A methionine on one of the helices of an anti-sigma factor antagonist from Eubacteriales marks the site examined here, which also includes several arginines and a loop with adjacent histidines. The binder is a helical miniprotein of 78 residues. All structures and binding effects described below are predicted by computation, and none has been measured.

Target sequence: MNVTIEKCGDELIAALAGEIDHHNSKQIREAIDAELERGGYKLLTFDLESVSFMDSSGIGIVLGRYKVVSKRGGRLRIINANRRVERILRMAGIFSIAEYRQRRA

Starting binder sequence: MDEEELEEEIEELREKFNELINEYLELDPNSKEDKKLARKIALALYEAKSEKDFKKILKLYKKFKKRVKKLKKEAKKQ

Predicted structure:
């Protein structure tokens, strides 16, 4: 399972796992959108702690969800990216549109 | 171009872009313009459905490829 959804008040947490690529991008998008359609979320968090690899499809997933959430006045947050995933996201300028946090151990 | 051929061409371009990202990350010049272009290509590939979309992405990809080639040349001269 490449995505697990957790709800915490007005925060929706999408915990991604494994290798994120074109093969699984539709499944991840649909799982997140199903919950976003219910409404009431002011923050979408991608938790990337269990992500081992990400290609350009991961950039697309994040940007697509940003467009949905920002239309409704919500914010985007990314946490726990490994160094390689962080570099890809930074290369695409993702941290200019999303808050980035390392989770304290 | 029929639907099946289009899907194959888009997948090939996606793979090429992913390889180019790996080359770009070795250089990593922290450029706002590069960030915007990479973001645009990634989103366009993610949303691509038509031959028109493919042609647009191909133009953007070629621009990014030229940029990476230039960066590689500059790195060798240092």
């Amino acid at each position: 399972m490449n995505v697990t959804i957790e709800k915490c008040g007005d925060e929706l947490i999408a915990a991604l796992a494994g290798e994120i690529d074109h093969h699984n991008s539709k499944q991840i998008r649909e799982a997140i959108d199903a919950e976003l359609e219910r409404g009431g979320y002011k923050l979408l968090t991608f938790d990337l702690e269990s992500v081992s690899f990400m290609d350009s499809s991961g950039i697309g997933i994040v940007l697509g969800r940003y467009k949905v959430v920002s239309k409704r006045g919500g914010r985007l947050r990314i946490i726990n990216a490994n160094r390689r995933v962080e570099r890809i996201l930074r290369m695409a300028g993702i941290f200019s549109i999303a808050e980035y946090r390392q989770r304290r151990a | 171009m029929d639907e099946e051929e289009l899907e194959e061409e888009i997948e090939e371009l996606r793979e090429k872009f992913n390889e180019l990202i790996n080359e770009y990350l070795e250089l990593d010049p922290n450029s706002k313009e590069d960030k915007k272009l990479a973001r645009k290509i990634a989103l366009a590939l993610y949303e691509a459905k038509s031959e028109k979309d493919f042609k647009k992405i191909l133009k953007l990809y070629k621009k990014f490829k030229k940029r990476v080639k230039k960066l590689k040349k500059e790195a060798k001269k240092q």

Each trial alters the reference, meaning the best design so far, and is compared with it. Changes are always made in the binder, whose first two helices face the target.

## Trial 1: positions 14, 22 and 28

The changes are R to Y at position 14, N to E at position 22 and D to G at position 28. R14 rests against target H22, N22 hydrogen-bonds to target R84, and D28 grazes target R87 from a loop. The predicted effect is strongly negative. Y14 meets target H22 and S57, E22 forms a salt bridge with target R84, and binder I21 loses target S56. These contacts do not explain so large a loss.

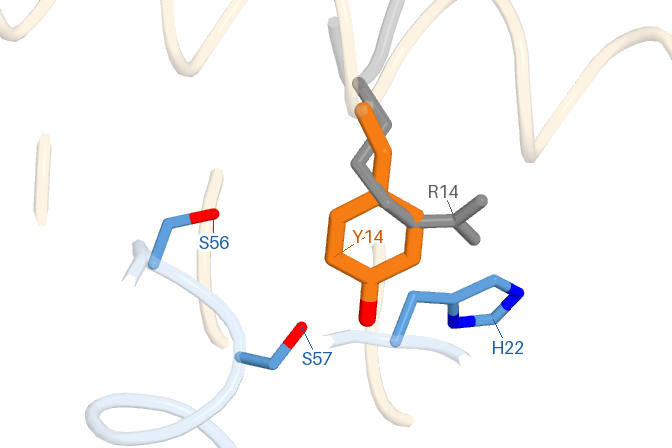
R to Y at position 14 beside target H22, S56 and S57, with the old side chain gray, the new one orange and target residues blue. Here and below, any dashes link polar atoms that lie close in one sampled model; the text follows the consensus of the predictions, so the two can differ.

## Trial 2: positions 18 and 39

N to Q at position 18 accompanies R to K at position 39. N18 hydrogen-bonds to target D55 and S56, while R39 lies against target L63 and hydrogen-bonds to the backbone of target A92. Predicted binding is greatly reduced, and the complex cannot be modelled reliably. Both changes look conservative, but glutamine is longer and lysine lacks the guanidinium group, so either could disturb the hydrogen-bond geometry.

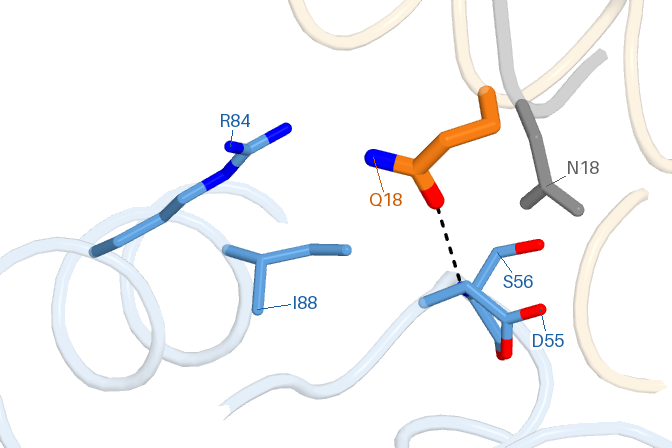
N to Q at position 18, with target D55, S56, R84 and I88.

## Trial 3: positions 35 and 46

This trial combines K to Y at position 35 with Y to H at position 46. K35 touches target G93, and Y46 covers target R29, G60 and I61 while hydrogen-bonding to target R65. The pair is predicted to be highly deleterious. No dependable arrangement emerges, although one possibility is that histidine, with no negative charge, offers the arginines too little to replace the lost tyrosine contacts.

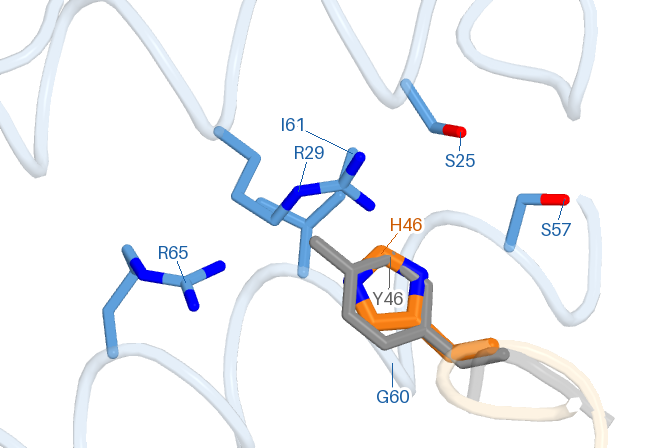
Y to H at position 46, with target R29, G60, I61 and R65.

## Trial 4: positions 39 and 43

R to K at position 39 is paired with L to I at position 43. R39 contacts target L63 and the A92 backbone, and L43 lies against target L63 and K67. The modelled interaction gets much weaker, leaving the binder's placement uncertain. Sharing K39 with trial 2 suggests that the arginine matters, though neither trial isolates it.

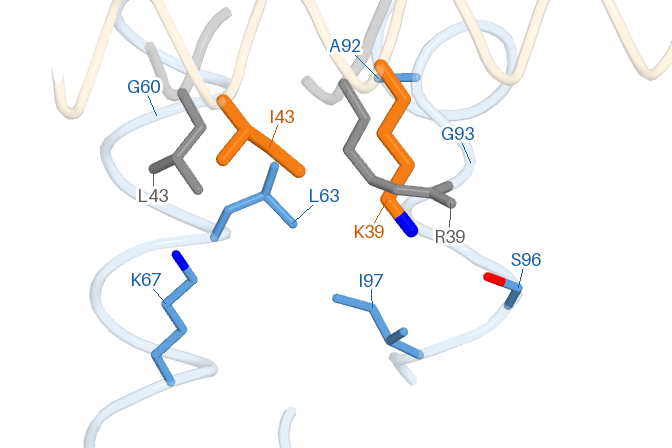
R to K at position 39 and L to I at position 43, with target L63, K67 and A92.

## Trial 5: positions 17, 22 and 25

The changes are F to M at position 17, N to A at position 22 and L to A at position 25. F17 touches target S56, N22 hydrogen-bonds to target R84, and L25 meets target R87 and M91. The set is predicted to be severely damaging, with no trustworthy model of the complex. Smaller side chains probably leave the first helix too little surface to grip the target.

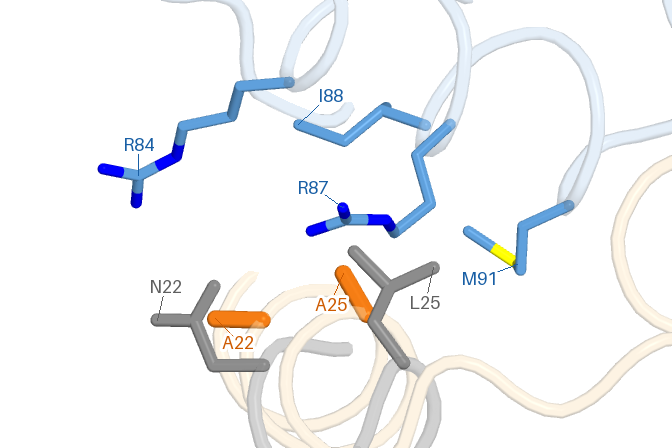
L to A at position 25 and N to A at position 22, with target R84, R87, I88 and M91.

## Trial 6: positions 11 and 25

E to F at position 11 comes with L to M at position 25. E11 brushes target H22, while L25 lies against target R87 and M91 and makes a backbone hydrogen bond to R87. Predicted binding is improved, and this design becomes the reference. M25 keeps those contacts and adds target I88, whereas F11 finds no lasting partner in this model. Binder I21 also reaches target I88, and binder K35 gains target A92 and the R90 backbone. Flexible methionine may fit the hydrophobic patch better, but its contribution is not isolated.

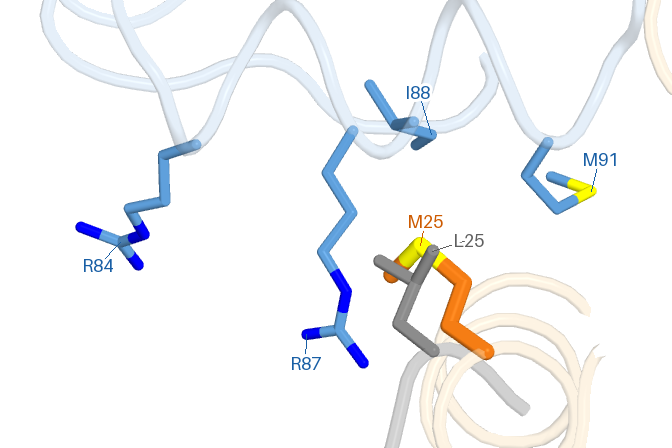
L to M at position 25, with target R87, I88 and M91.

## Trial 7: positions 14 and 45

R to Y at position 14 is combined with L to Q at position 45. R14 touches target H22, and L45 has no persistent target contact. The predicted effect is negative. Y14 hydrogen-bonds to target D55 and the H22 backbone, and Q45 skims target S56. Binder N18 loses its bond to D55 and binder K35 loses its recent gains, so the new contacts may not repay the old.

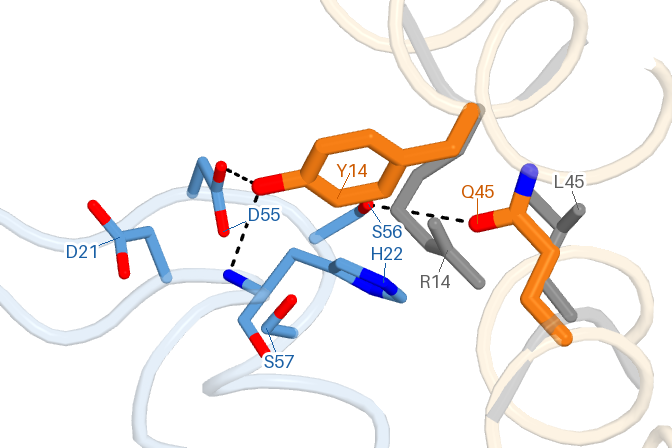
R to Y at position 14 and L to Q at position 45, with target H22, D55 and S56.

## Trial 8: positions 14, 42 and 46

The changes are R to Y at position 14, A to V at position 42 and Y to D at position 46. R14 meets target H22, A42 sits against target I59, and Y46 spans target R29, G60, I61 and R65. Predicted binding is sharply reduced. Y14 adds target S57, V42 adds target S56, and D46 forms salt bridges with both arginines. However, binder I21 loses target I88, and binder K35 loses target R90 and A92. Valine may be too bulky at this close approach.

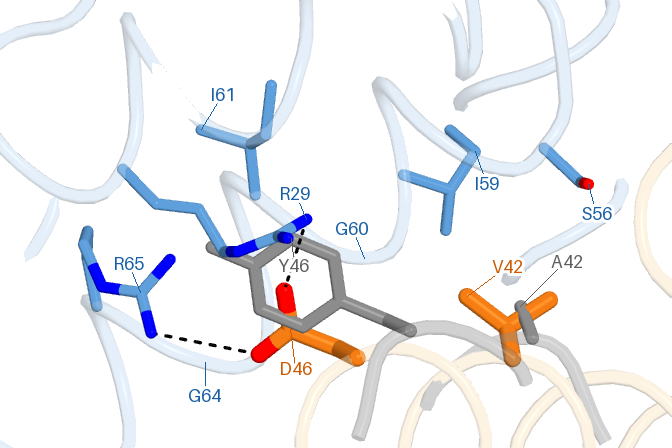
Y to D at position 46 and A to V at position 42, with target R29, S56, I59 and R65.

## Trial 9: positions 15, 25 and 43

This trial makes E to L at position 15, M to L at position 25 and L to V at position 43. E15 has no regular partner, M25 contacts target R87, I88 and M91, and L43 lies against target L63. The modelled interaction gets far weaker, and no reliable complex results. Leucine at 25 supported a complex in the starting design, so the shorter V43 or the new L15 probably contributes.

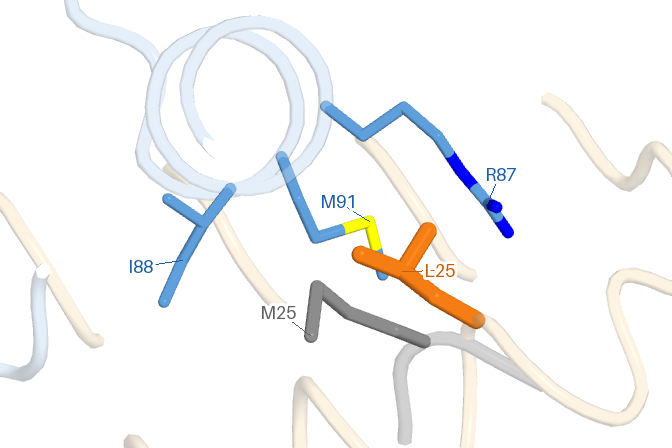
M to L at position 25, with target R87, I88 and M91.

## Trial 10: positions 14, 38 and 46

The changes are R to Y at position 14, A to V at position 38 and Y to D at position 46. R14 meets target H22, A38 only grazes target M91, and Y46 spans target R29, G60, I61 and R65. The combination is predicted to be highly advantageous and becomes the reference. Y14 lies against target H22 and S57, V38 settles against target M91, and D46 forms salt bridges with target R29 and R65. Binder E15 gains target H22, while binder I21 loses target I88 and M91.

Trial 8 differs only in having its valine at 42 instead of 38, so that placement separates the outcomes. There seems to be room to fill beside target M91 but little beside I59. Aspartate suits the arginines chemically, although its own effect is not isolated.

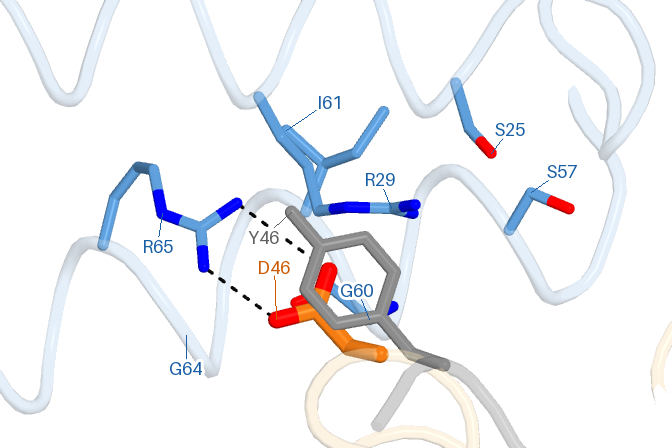
Y to D at position 46, with target R29, G60 and R65.

## Trial 11: positions 22, 45 and 76

N to E at position 22 joins L to Q at position 45 and K to A at position 76. None of the old residues holds a target contact in the current reference. Predicted binding is essentially unchanged, and the reference stays. Q45 brushes target S56. Binder Y14 trades target S57 for hydrogen bonds to target D55 and the H22 backbone, while binder N18 loses its D55 bond and binder E15 loses H22. Gains and losses appear to cancel.

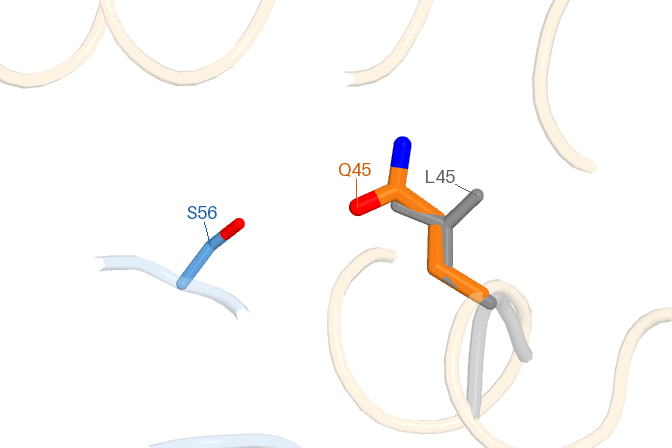
L to Q at position 45, with target S56.

## Trial 12: positions 29 and 45

P to V at position 29, in a binder loop, accompanies L to Q at position 45. Neither old residue engages the target. The pair is predicted to be neutral. Q45 hydrogen-bonds to target S56, but the exchange around binder Y14 and N18 recurs and may offset this.

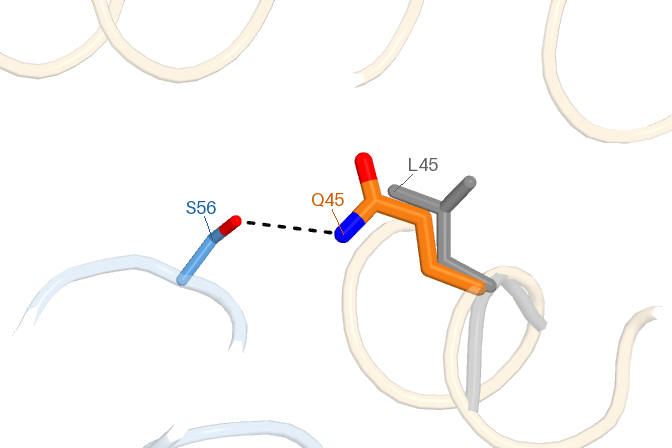
L to Q at position 45, beside target S56.

## Trial 13: positions 8, 32 and 45

The changes are E to K at position 8, K to E at position 32 and L to Q at position 45, all at residues without stable target contacts. They are predicted to be tolerated, without gain. Q45 again bonds to target S56 with the same rearrangement, and the reversed charges find no partners.

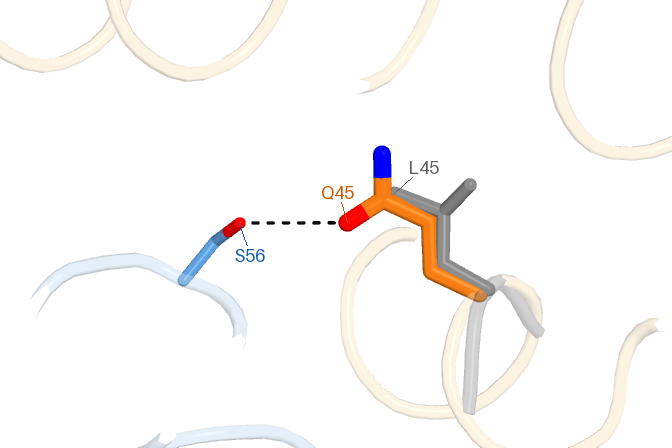
L to Q at position 45, shown with target S56.

## Trial 14: positions 4, 32 and 33

This trial makes E to K at position 4, K to E at position 32 and E to K at position 33. None of these residues contacts the target consistently. The modelled interaction stays about as strong, probably because the new charges also remain outside the interface.

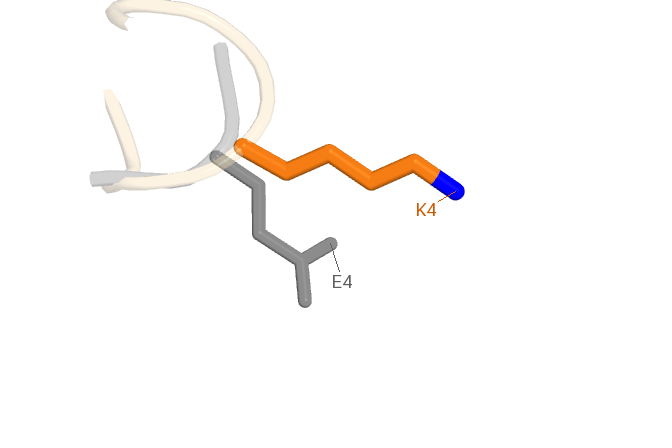
E to K at position 4, with no target residue near enough to draw.

## Trial 15: positions 2, 45 and 65

D to N at position 2 comes with L to Q at position 45 and K to G at position 65. The old residues have no lasting target contacts. The set is predicted to be deleterious. Q45 skims target S56 and binder V38 gains target A92, which does not explain the loss. Glycine may destabilize the binder's third helix.

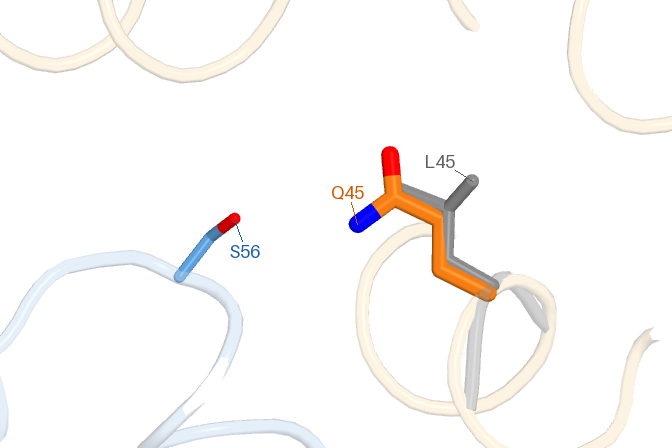
L to Q at position 45, near target S56.

## Trial 16: positions 17, 28 and 43

The changes are F to L at position 17, D to E at position 28 and L to I at position 43. F17 touches target S56, D28 grazes target M91, and L43 meets target L63. The modelled interaction gets weaker. L17 and I43 keep the same partners, E28 has none, and binder I21 regains target M91. The contacts offer no clear cause, though the smaller L17 or the differently branched I43 may fit less closely.

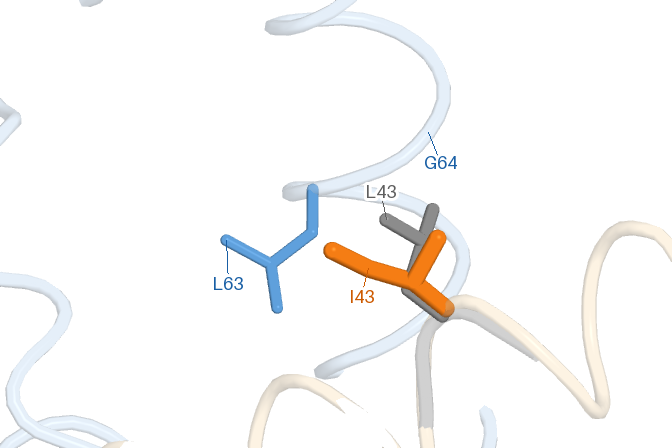
L to I at position 43, with target L63 and G64.

## Trial 17: positions 8 and 45

E to K at position 8 is paired with L to Q at position 45, where neither old residue has a regular target partner. The predicted effect is negligible. Q45 hydrogen-bonds to target S56, and binder Y14 again bonds to target D55 in place of binder N18, apparently an even trade.

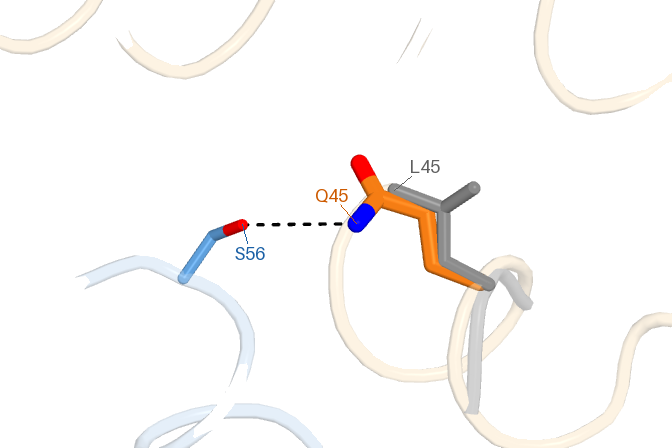
L to Q at position 45, next to target S56.

## Trial 18: positions 2 and 50

D to N at position 2 accompanies S to T at position 50. Both old residues lie in loops without sustained target contact. Predicted binding is about the same, probably because these mild replacements also stay clear of the target.

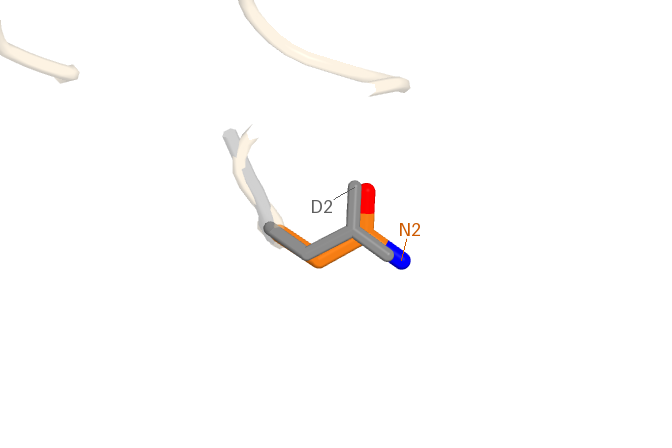
D to N at position 2, with no target residue close enough to show.

## The resulting design and its interface

The best design is that of trial 10, which carries F11, Y14, M25, V38 and D46. Its predicted binding is greatly improved over the start, and its interface is modelled with confidence. In this final model, binder F11 also lies against target H22 and H23.

Final binder sequence: MDEEELEEEIFELYEKFNELINEYMELDPNSKEDKKLVRKIALALDEAKSEKDFKKILKLYKKFKKRVKKLKKEAKKQ

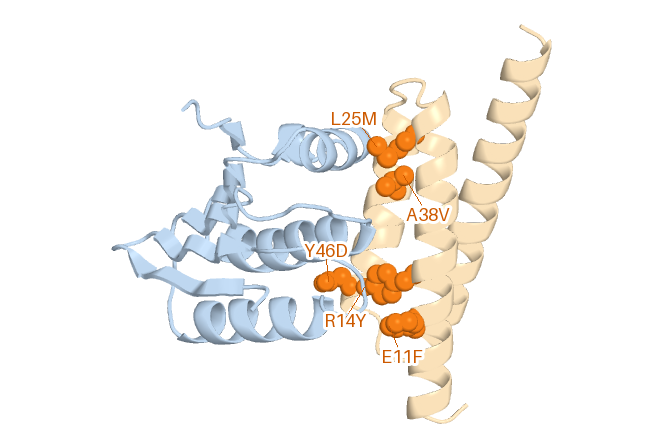
The whole final complex, with the target pale blue, the binder pale orange and side chains that differ from the start as orange spheres.

The predictions favor hydrophobic cover for target M91, supplied by binder Y24, M25 and V38, with M25 also reaching target I88. They favor a charge match at binder D46, facing target R29 and R65, alongside the salt bridge from binder E47 to target K67. Aromatic residues at binder positions 11 and 14 are compatible with the histidine loop, although Y14 also appears in designs predicted to bind less well.

The predictions also favor keeping binder F17 and N18 at target S56 and D55, K35 and R39 at the target backbone from R90 to A92, a small A42 against target I59, and L43 against target L63. They argue against extra bulk at binder position 42, lysine at 39, isoleucine or valine at 43, and glycine within the third helix, though each was tried only alongside other changes. Charge swaps away from the interface and glutamine at binder position 45 bring no predicted gain.